# Mutations in a nanobody modelled against a DNA repair methyltransferase

The target is methylated-DNA--[protein]-cysteine S-methyltransferase from a Patescibacteria bacterium, a member of a family that repairs DNA by transferring alkyl groups to its own cysteine. The binder is a 126-residue nanobody, and both chains are numbered sequentially as shown.

Target sequence: MNRFQYRVLKLTSEIPKGSITTYKILAEKLGTKAYKAVGSALKNNPTPIIIPCHRVVKSNGELGGFSSKVYRKEDLLREEGIEIKNNKIINFKERVYRF

Starting nanobody: EVQLQASGGGLVQAGGSLRLSCAASGRTSKITIWAWFRQAPGKEREFVTAIVIIIDVKSYTDSVKGRFTISRDNAKNTVYLEMNSLKPEDTAVYYCATTDPGKVSNSRSPNNFKYWGQGTQVTVSS

Computed backbone of the complex, before any changes:
Amino acid sequence: MNRFQYRVLKLTSEIPKGSITTYKILAEKLGTKAYKAVGSALKNNPTPIIIPCHRVVKSNGELGGFSSKVYRKEDLLREEGIEIKNNKIINFKERVYRF
Amino acid sequence: EVQLQASGGGLVQAGGSLRLSCAASGRTSKITIWAWFRQAPGKEREFVTAIVIIIDVKSYTDSVKGRFTISRDNAKNTVYLEMNSLKPEDTAVYYCATTDPGKVSNSRSPNNFKYWGQGTQVTVSS
Repeated sequence: MNRFQYRVLKLTSEIPKGSITTYKILAEKLGTKAYKAVGSALKNNPTPIIIPCHRVVKSNGELGGFSSKVYRKEDLLREEGIEIKNNKIINFKERVYRF
Repeated sequence: EVQLQASGGGLVQAGGSLRLSCAASGRTSKITIWAWFRQAPGKEREFVTAIVIIIDVKSYTDSVKGRFTISRDNAKNTVYLEMNSLKPEDTAVYYCATTDPGKVSNSRSPNNFKYWGQGTQVTVSS
């Protein structure tokens, strides 16, 4: 695991259950605008769920990608009490966690 | 190729404390995640806590947050579960588990863990 992925996953682990953050917020917290690299680091998360990469979504409230063969990102978020309609977070602004 | 030995269970009154240990032997350099699961009578084995070694990230199921603490001693290849403020619903056989390096689909699912210790019984009386 490289240092960038380490930092991305470490921050991701701080997102509380029932909250989400965005790729942009994560990148900015790390002092970068490399949003694609943040997405790639999350896609390669070796321990999903424990490191809650499913809680990271797009700035427009759309869910974005999630690499699991067993679980859907929307199902995990709904289990945490997050309402989703048409691939978008309902009450997005109220759900956003800032570090 | 990893052997796990869990210990430290016992009988304790509600509100009491216990410390479980899980010692690893064999090819322990491959351990990337340690987890504790528990199984109450008539129930499925459920996730309690884990530590992701590389990033030193700890995760807890909601019912034990603030009461249980996972920790490790790398020199002894041992992980601990400190259980405080124990409740009767914590009564279960506690298992430690680990798996090979690599991506798993759900790091809280027992199906993603290859190596298991023998359980240690924790009984909490009211």

The site on the target comprises the helical residues Tyr6, Leu9, Lys10 and Ser13, together with Met1 and the loop segments Asn45–Ile51 and Ser67–Tyr71. All structures and changes in binding described here are predicted, not measured. Each round mutates the working design, the best so far, and is compared with it.

## Round 1: S107D

Binder Ser107, in CDR3, lies against target Thr47 and Ile50 and hydrogen-bonds to the backbone of Pro48 and Ile50. S107D may render the binder far less potent at binding the target. The complex cannot be modelled reliably, perhaps because a carboxylate is poorly suited to a partly buried position beside backbone carbonyls. Serine is retained.

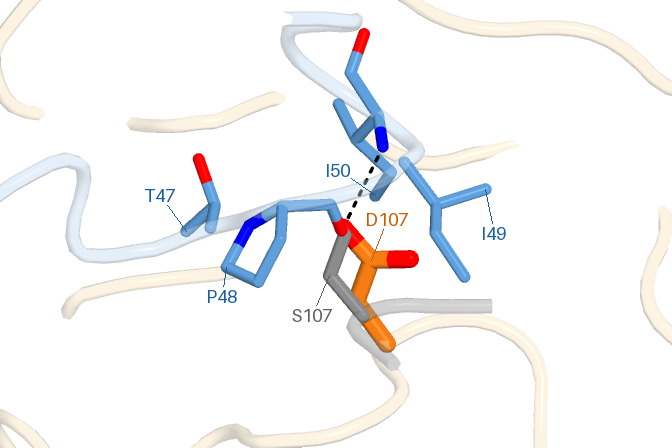
S107D beside target Thr47, Pro48, Ile49 and Ile50, with the old side chain gray, the new one orange and target residues blue. These views use one predicted model apiece and draw its polar contacts as dashes; the description keeps to bonds found in a majority of the models.

## Round 2: I55L+R108Q

Binder Ile55, in CDR2, contacts target Met1, Tyr6 and Ile51, while Arg108, in CDR3, rests on Ile49 and Ile50. The modelled variant is seemingly a stronger binder and becomes the working design.

Leu55 exchanges target Met1 for Leu9 and keeps a backbone hydrogen bond to Lys10, although binder Asp56 loses its own. Gln108 keeps both isoleucine contacts, and binder Val57 gains target Ile51. Leucine may fit the helix better, or a neutral residue may suit the isoleucines; the effects are not separated.

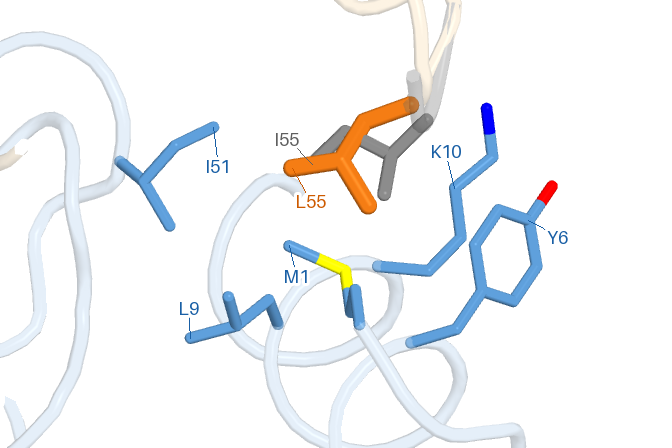
I55L among target Met1, Tyr6, Leu9, Lys10 and Ile51.

## Round 3: V57L

Binder Val57, in CDR2, sits against target Ser13 and Ile51. Under V57L, interaction with the target is predicted to be strongly disfavoured. No dependable binding mode emerges, suggesting that the site suits valine's compact shape. Valine stays.

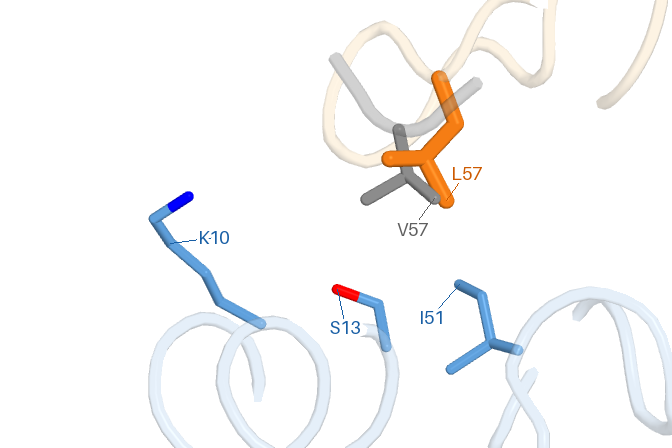
V57L near target Lys10, Ser13 and Ile51.

## Round 4: V52T+L55I+V57A+S107I

Binder Val52 contacts target Thr47, Leu55 meets Tyr6, Leu9 and Ile51, Val57 meets Ser13 and Ile51, and Ser107 bonds to the Pro48–Ile50 backbone. With these mutations, the binder is expected to bind much less readily, and they are discarded. Its placement becomes uncertain. Losing the serine hydroxyl and shortening residue 57 are both plausible causes.

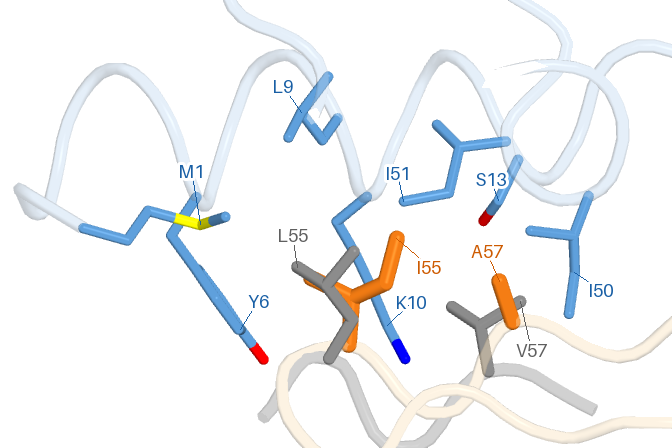
L55I and V57A with target Tyr6, Leu9, Lys10, Ser13 and Ile51.

## Round 5: A50L+L55R+S105G+S107K

Binder Ala50 grazes target Ile50, Leu55 occupies the Tyr6–Leu9–Ile51 patch, Ser105 touches Val70, and Ser107 adjoins Thr47 and Ile50. If these mutations were made, predicted binding would be severely compromised, so none is kept. No reliable complex is obtained. Long cationic side chains at a hydrophobic patch and a tight backbone contact may be responsible.

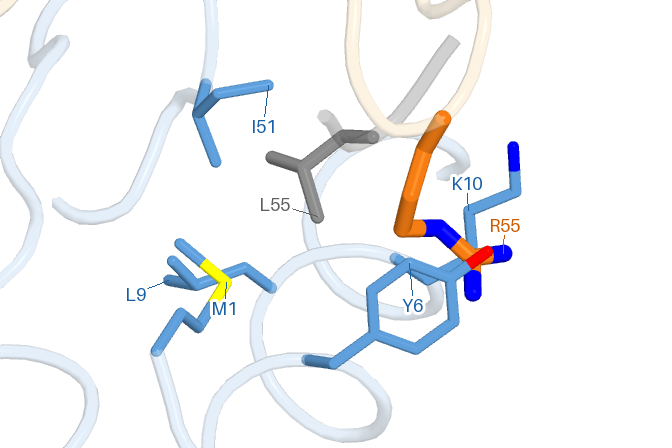
L55R, overlaid on the earlier pose, near target Tyr6, Leu9, Lys10 and Ile51.

## Round 6: T32Q+W34V+I54E+S105D

Binder Thr32 and Trp34, in CDR1, make no persistent target contact; Ile54 touches target Met1, and Ser105 touches Val70. The combination is predicted to render the binder more potent and becomes the working design.

Glu54 adds a hydrogen bond to the target Met1 backbone, Asp105 reaches Ser68 as well as Val70, Gln32 brushes Pro46 and Thr47, and Val34 stays clear. Binder Val52 and Lys103 gain target Ile50 and Pro48, respectively, while Phe47 loses Ile50, Lys103 loses Lys43 and Ser107 loses Thr47. Acidic groups may suit the target's amino terminus and polar loop, but no mutation can be credited individually.

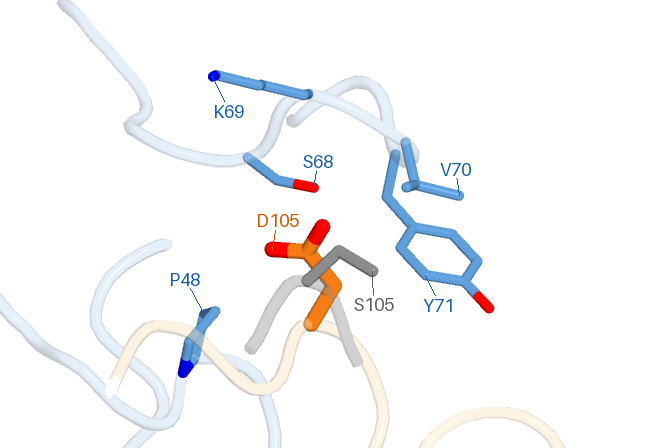
S105D beside target Pro48, Ser68, Lys69, Val70 and Tyr71.

## Round 7: N112S

Binder Asn112, in CDR3, has no lasting contact with the target. The modelled N112S variant is seemingly no different as a binder. Serine also stays off the interface, which probably explains this, and the working design is unchanged.

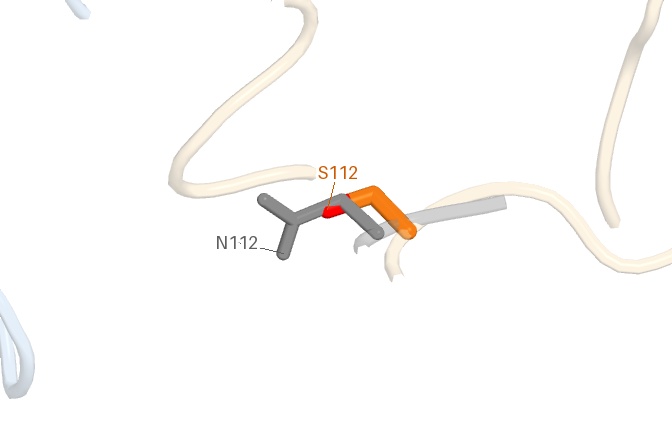
N112S, with no target residue close enough to be drawn.

## Round 8: G102W

Binder Gly102, in CDR3, only skims target Pro46. Under G102W, the computed interaction is disfavoured. Tryptophan covers target Pro46 and Thr47, and binder Asp105 gains a bond to the Val70 backbone. However, binder Val52, Val57 and Lys103 lose target Ile50, Ile51 and Pro48, respectively. The large ring appears to gain contact by unseating other residues, and glycine is retained.

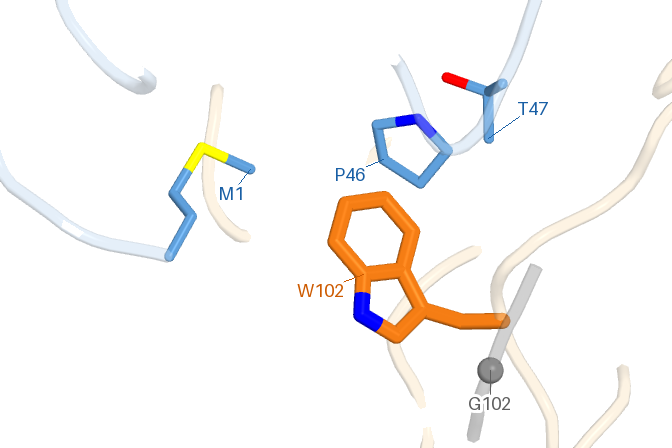
G102W near target Met1, Pro46 and Thr47, with the old binder overlaid on the new pose.

## Round 9: A50W+V57M+V104Y+N106I

Binder Ala50 lies near target Ile50, Val57 touches Ser13 and Ile51, and Val104 shares a backbone hydrogen bond with Pro46. Binder Asn106 contacts target Ile49 and hydrogen-bonds to Tyr71. With all four replaced, the binder is expected to bind less readily, and the set is dropped.

The nanobody adopts a different pose: Trp50 meets target Ser13, Met57 moves to Tyr6, Leu9 and Lys10, Tyr104 brushes Ile49 and Ile50, and Ile106 rests on Ile50. The new hydrophobic contacts apparently do not compensate for the lost hydrogen bonds.

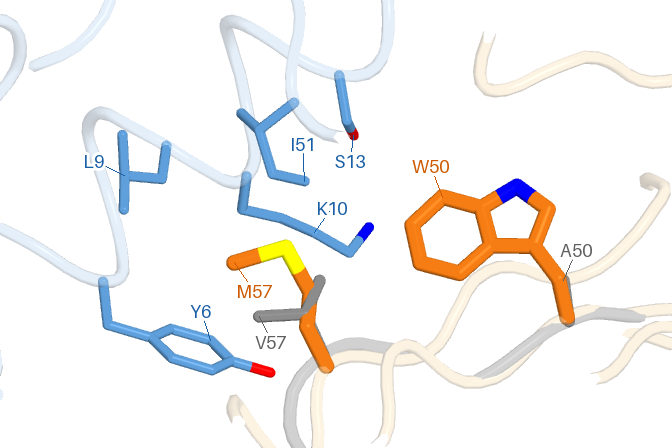
V57M and A50W near target Tyr6, Leu9, Lys10 and Ser13, with the old binder overlaid on the new pose.

## Round 10: D56G+V57T

Binder Asp56 marginally contacts target Lys10, and Val57 meets Ser13 and Ile51. If D56G+V57T were made, modelled binding would probably be compromised. Thr57 keeps target Ile51 and hydrogen-bonds to Ser13, while Gly56 makes no stable contact. The new bond may not repay a more polar residue 57 or a more flexible loop, and the pair is not kept.

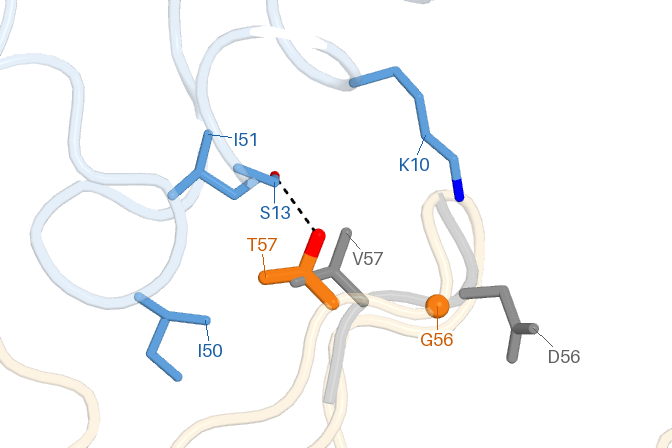
V57T and D56G beside target Lys10, Ser13, Ile50 and Ile51.

## Round 11: I33L

Binder Ile33, in CDR1, lightly touches target Thr47. I33L is predicted to leave the binder about equally potent. Leucine brushes target Thr47 and Ile50, probably too lightly to matter, and isoleucine stays.

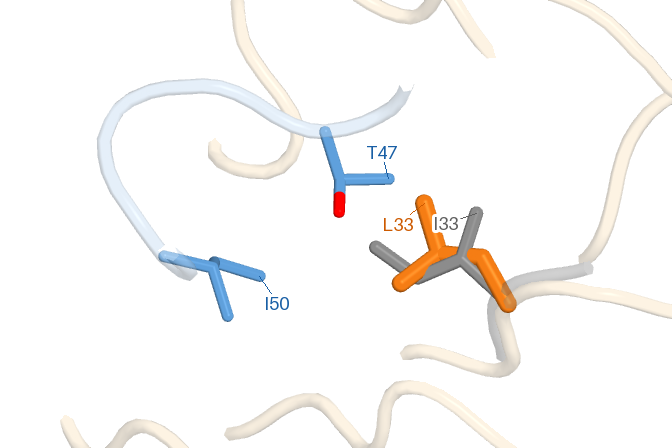
I33L near target Thr47 and Ile50.

## Round 12: I33Y+D105E

Binder Ile33 skims target Thr47, and Asp105 contacts Ser68 and Val70. The modelled double variant is seemingly a weaker binder and is set aside.

Tyr33 lies against target Thr47 and Ile50, Glu105 hydrogen-bonds to Ser68 and the Lys69 backbone, and binder Ser107 gains a bond to the Pro48 backbone. Binder Val52 loses target Ile50, possibly displaced by the tyrosine, but the largely added contacts do not readily explain the result.

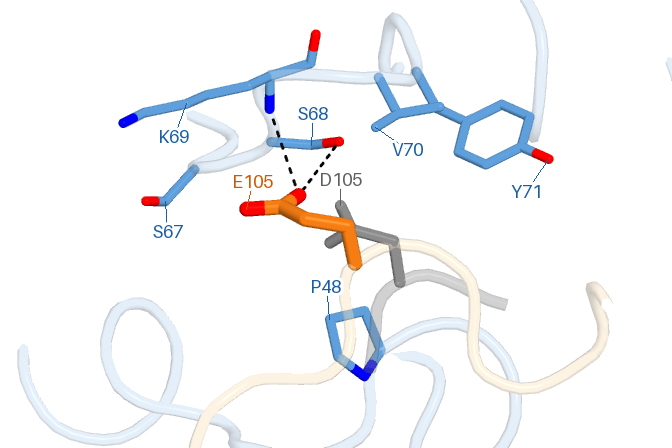
D105E beside target Ser67, Ser68, Lys69, Val70 and Tyr71.

## Round 13: N106R

Binder Asn106 touches target Ile49 and Tyr71 and hydrogen-bonds to the latter. Under N106R, the predicted interaction is disfavoured. Arginine lies along target Val70 and Tyr71, giving up both Ile49 and the hydrogen bond. The short amide seems better matched to this gap and is retained.

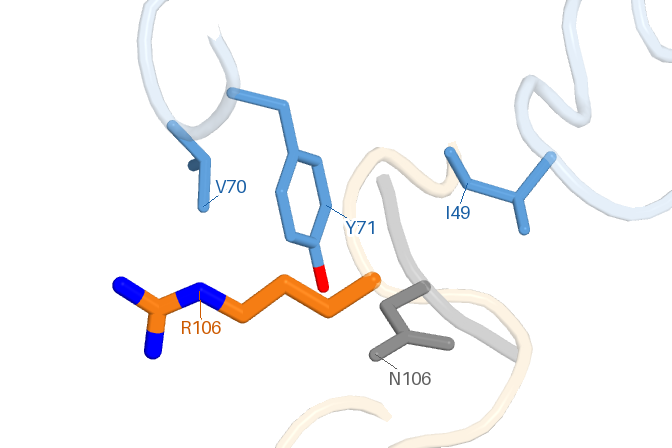
N106R with target Ile49, Val70 and Tyr71.

## Round 14: K103N

Binder Lys103, in CDR3, crosses target Pro48 and hydrogen-bonds to the side chain and backbone of Ser67. With K103N, the binder is expected to bind less readily. Asparagine makes no sustained contact, although binder Phe47 regains target Ile50 and Ser107 bonds to the Pro48 backbone. It is probably too short to reach target Ser67, and lysine stays.

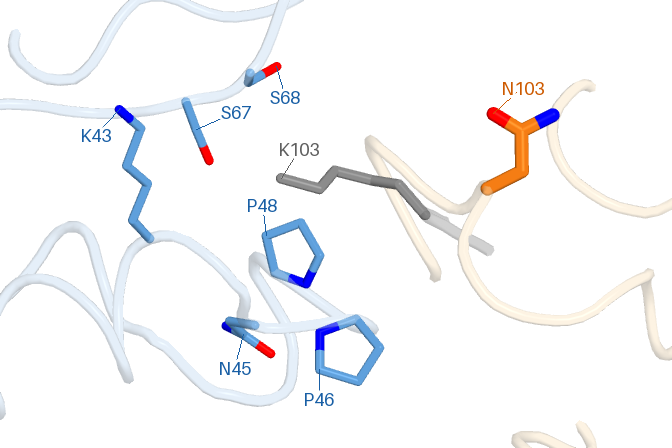
K103N near target Lys43, Pro46, Pro48 and Ser67.

## Round 15: V52Y+L55R+D105P+N106S

Binder Val52 contacts target Ile50, Leu55 fills the patch around Tyr6, Asp105 meets Ser68 and Val70, and Asn106 bonds to Tyr71. If these mutations were made, computed binding would be severely compromised, and they are rejected. No trustworthy pose is found. Arg55 again accompanies a large loss, though tyrosine's bulk or proline's backbone constraint could also contribute.

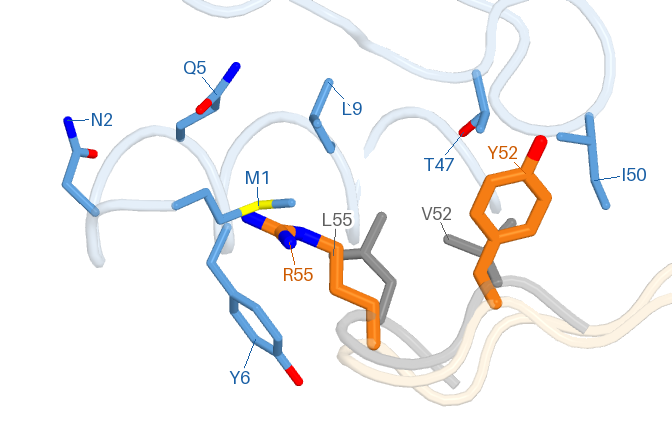
L55R and V52Y, overlaid on the earlier pose, near target Met1, Tyr6, Leu9, Thr47 and Ile50.

## Round 16: I33L+K114E

Binder Ile33 grazes target Thr47, while Lys114, in CDR3, has no regular target contact. The pair is predicted to leave potency about the same and is not adopted. Leu33 again brushes target Thr47 and Ile50, and Glu114 remains off the interface, where its reversed charge apparently matters little.

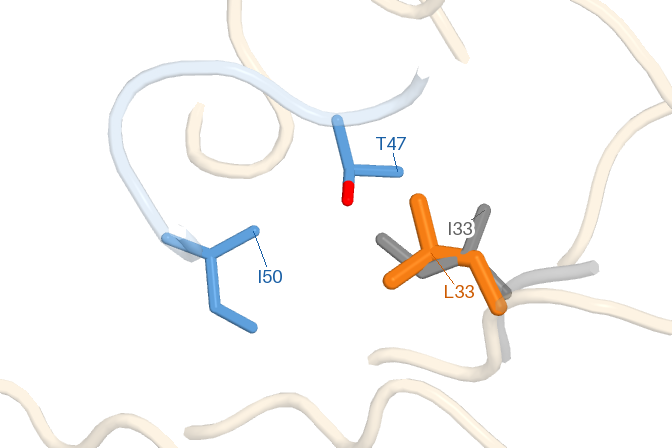
I33L beside target Thr47 and Ile50.

## Round 17: F113Y

Binder Phe113, in CDR3, makes no persistent contact with the target. The modelled F113Y variant is seemingly a stronger binder and becomes the working design. Tyrosine makes no such contact either, so the contacts do not explain the gain; an effect on CDR3 conformation is one possibility.

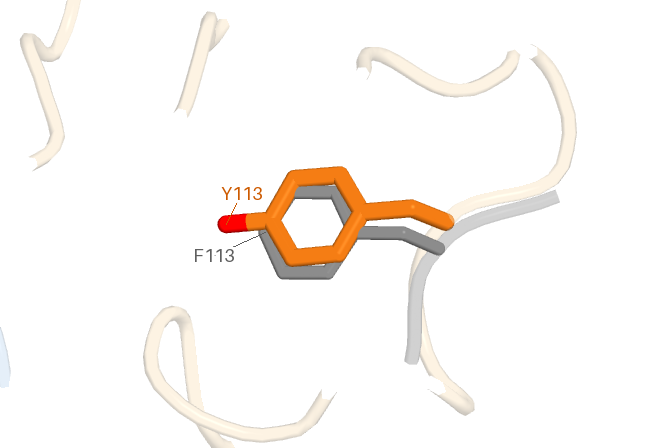
F113Y, with no target residue within drawing distance.

## Round 18: S59R+K103N

Binder Ser59, in CDR2, touches target Ile50, while Lys103 spans Pro46 and Pro48 and bonds to the Ser67 backbone. Under S59R+K103N, the predicted interaction is strongly disfavoured, and neither mutation is kept.

Arg59 keeps target Ile50 and adds hydrogen bonds to the Ser13 and Ile50 backbones, but Asn103 only skims Pro46, and binder Asp105 loses its bond to target Ser68. The drop exceeds that for K103N alone, so arginine may add a cost, although the working design has since changed.

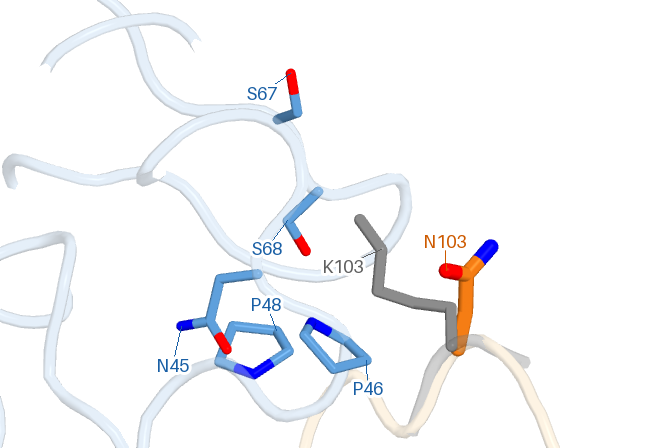
K103N near target Asn45, Pro46, Pro48, Ser67 and Ser68.

## Round 19: I33F+V52I+L55D+V104I

Binder Ile33 skims target Thr47, Val52 meets Ile50 and Ile51, Leu55 contacts Met1, Tyr6, Leu9, Lys10 and Ile51, and Val104 bonds through its backbone to Pro46. With these mutations, the binder is expected to bind far less readily, and they are discarded. The docking becomes unreliable. A carboxylate in leucine's hydrophobic site is a likely, though unisolated, cause.

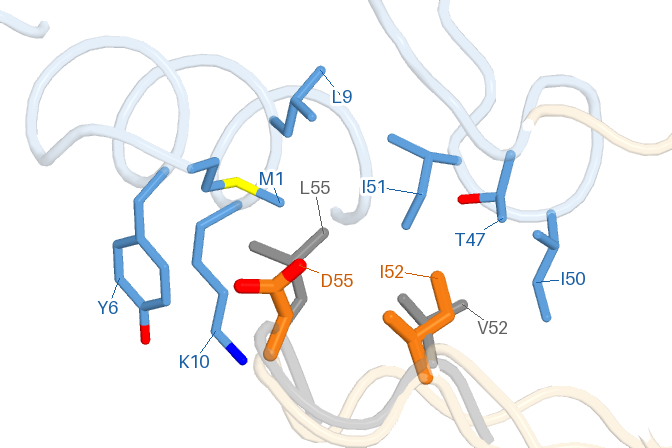
L55D and V52I, overlaid on the earlier pose, among target Met1, Tyr6, Leu9, Ile50 and Ile51.

## The final design and the target's preferences

The best design is that of round 17, carrying T32Q+W34V+I54E+I55L+S105D+R108Q+F113Y. It is predicted to bind far better than the starting nanobody, with a confidently modelled interface.

Final nanobody: EVQLQASGGGLVQAGGSLRLSCAASGRTSKIQIVAWFRQAPGKEREFVTAIVIELDVKSYTDSVKGRFTISRDNAKNTVYLEMNSLKPEDTAVYYCATTDPGKVDNSQSPNNYKYWGQGTQVTVSS

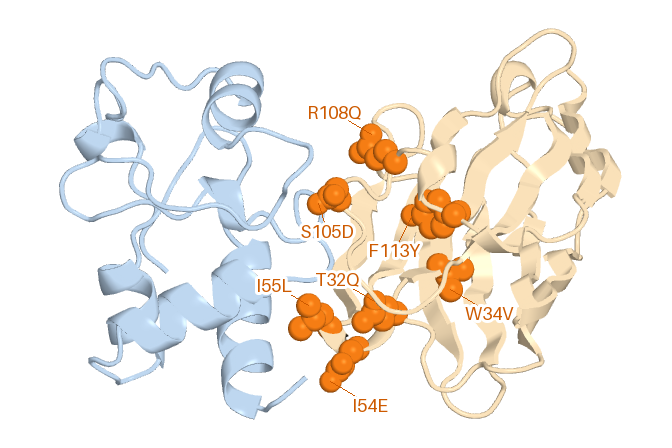
The final complex, with the target pale blue, the binder pale orange and side chains that differ from the start as orange spheres.

In CDR2, the predictions favour compact aliphatic side chains: Leu55 against target Tyr6, Leu9 and Ile51, Val57 against Ser13 and Ile51, and Val52 against Ile50 and Ile51. Binder Ser59 also contacts target Ile50, and Glu54 bonds to the Met1 backbone.

In CDR3, they favour polar side chains of the appropriate length: a long Lys103 reaching target Ser67, a short Asn106 bonding to Tyr71 and a small Ser107 against Ile50. Binder Val104 pairs with the target Pro46 backbone, and Asp105 bonds to Ser68. Binder Tyr113 is favoured without direct contact, whereas the acids at 54 and 105 are supported only as part of a combination.

The predictions argue against a bulky residue at binder position 102, shortening Lys103, and replacing Val57, Asn106 or Ser107 with the residues tried. Charge at position 55 also appears unwelcome, though it is tested only in combinations. Added contacts are a poor guide on this target, since several variants gain them and are still predicted to bind more weakly.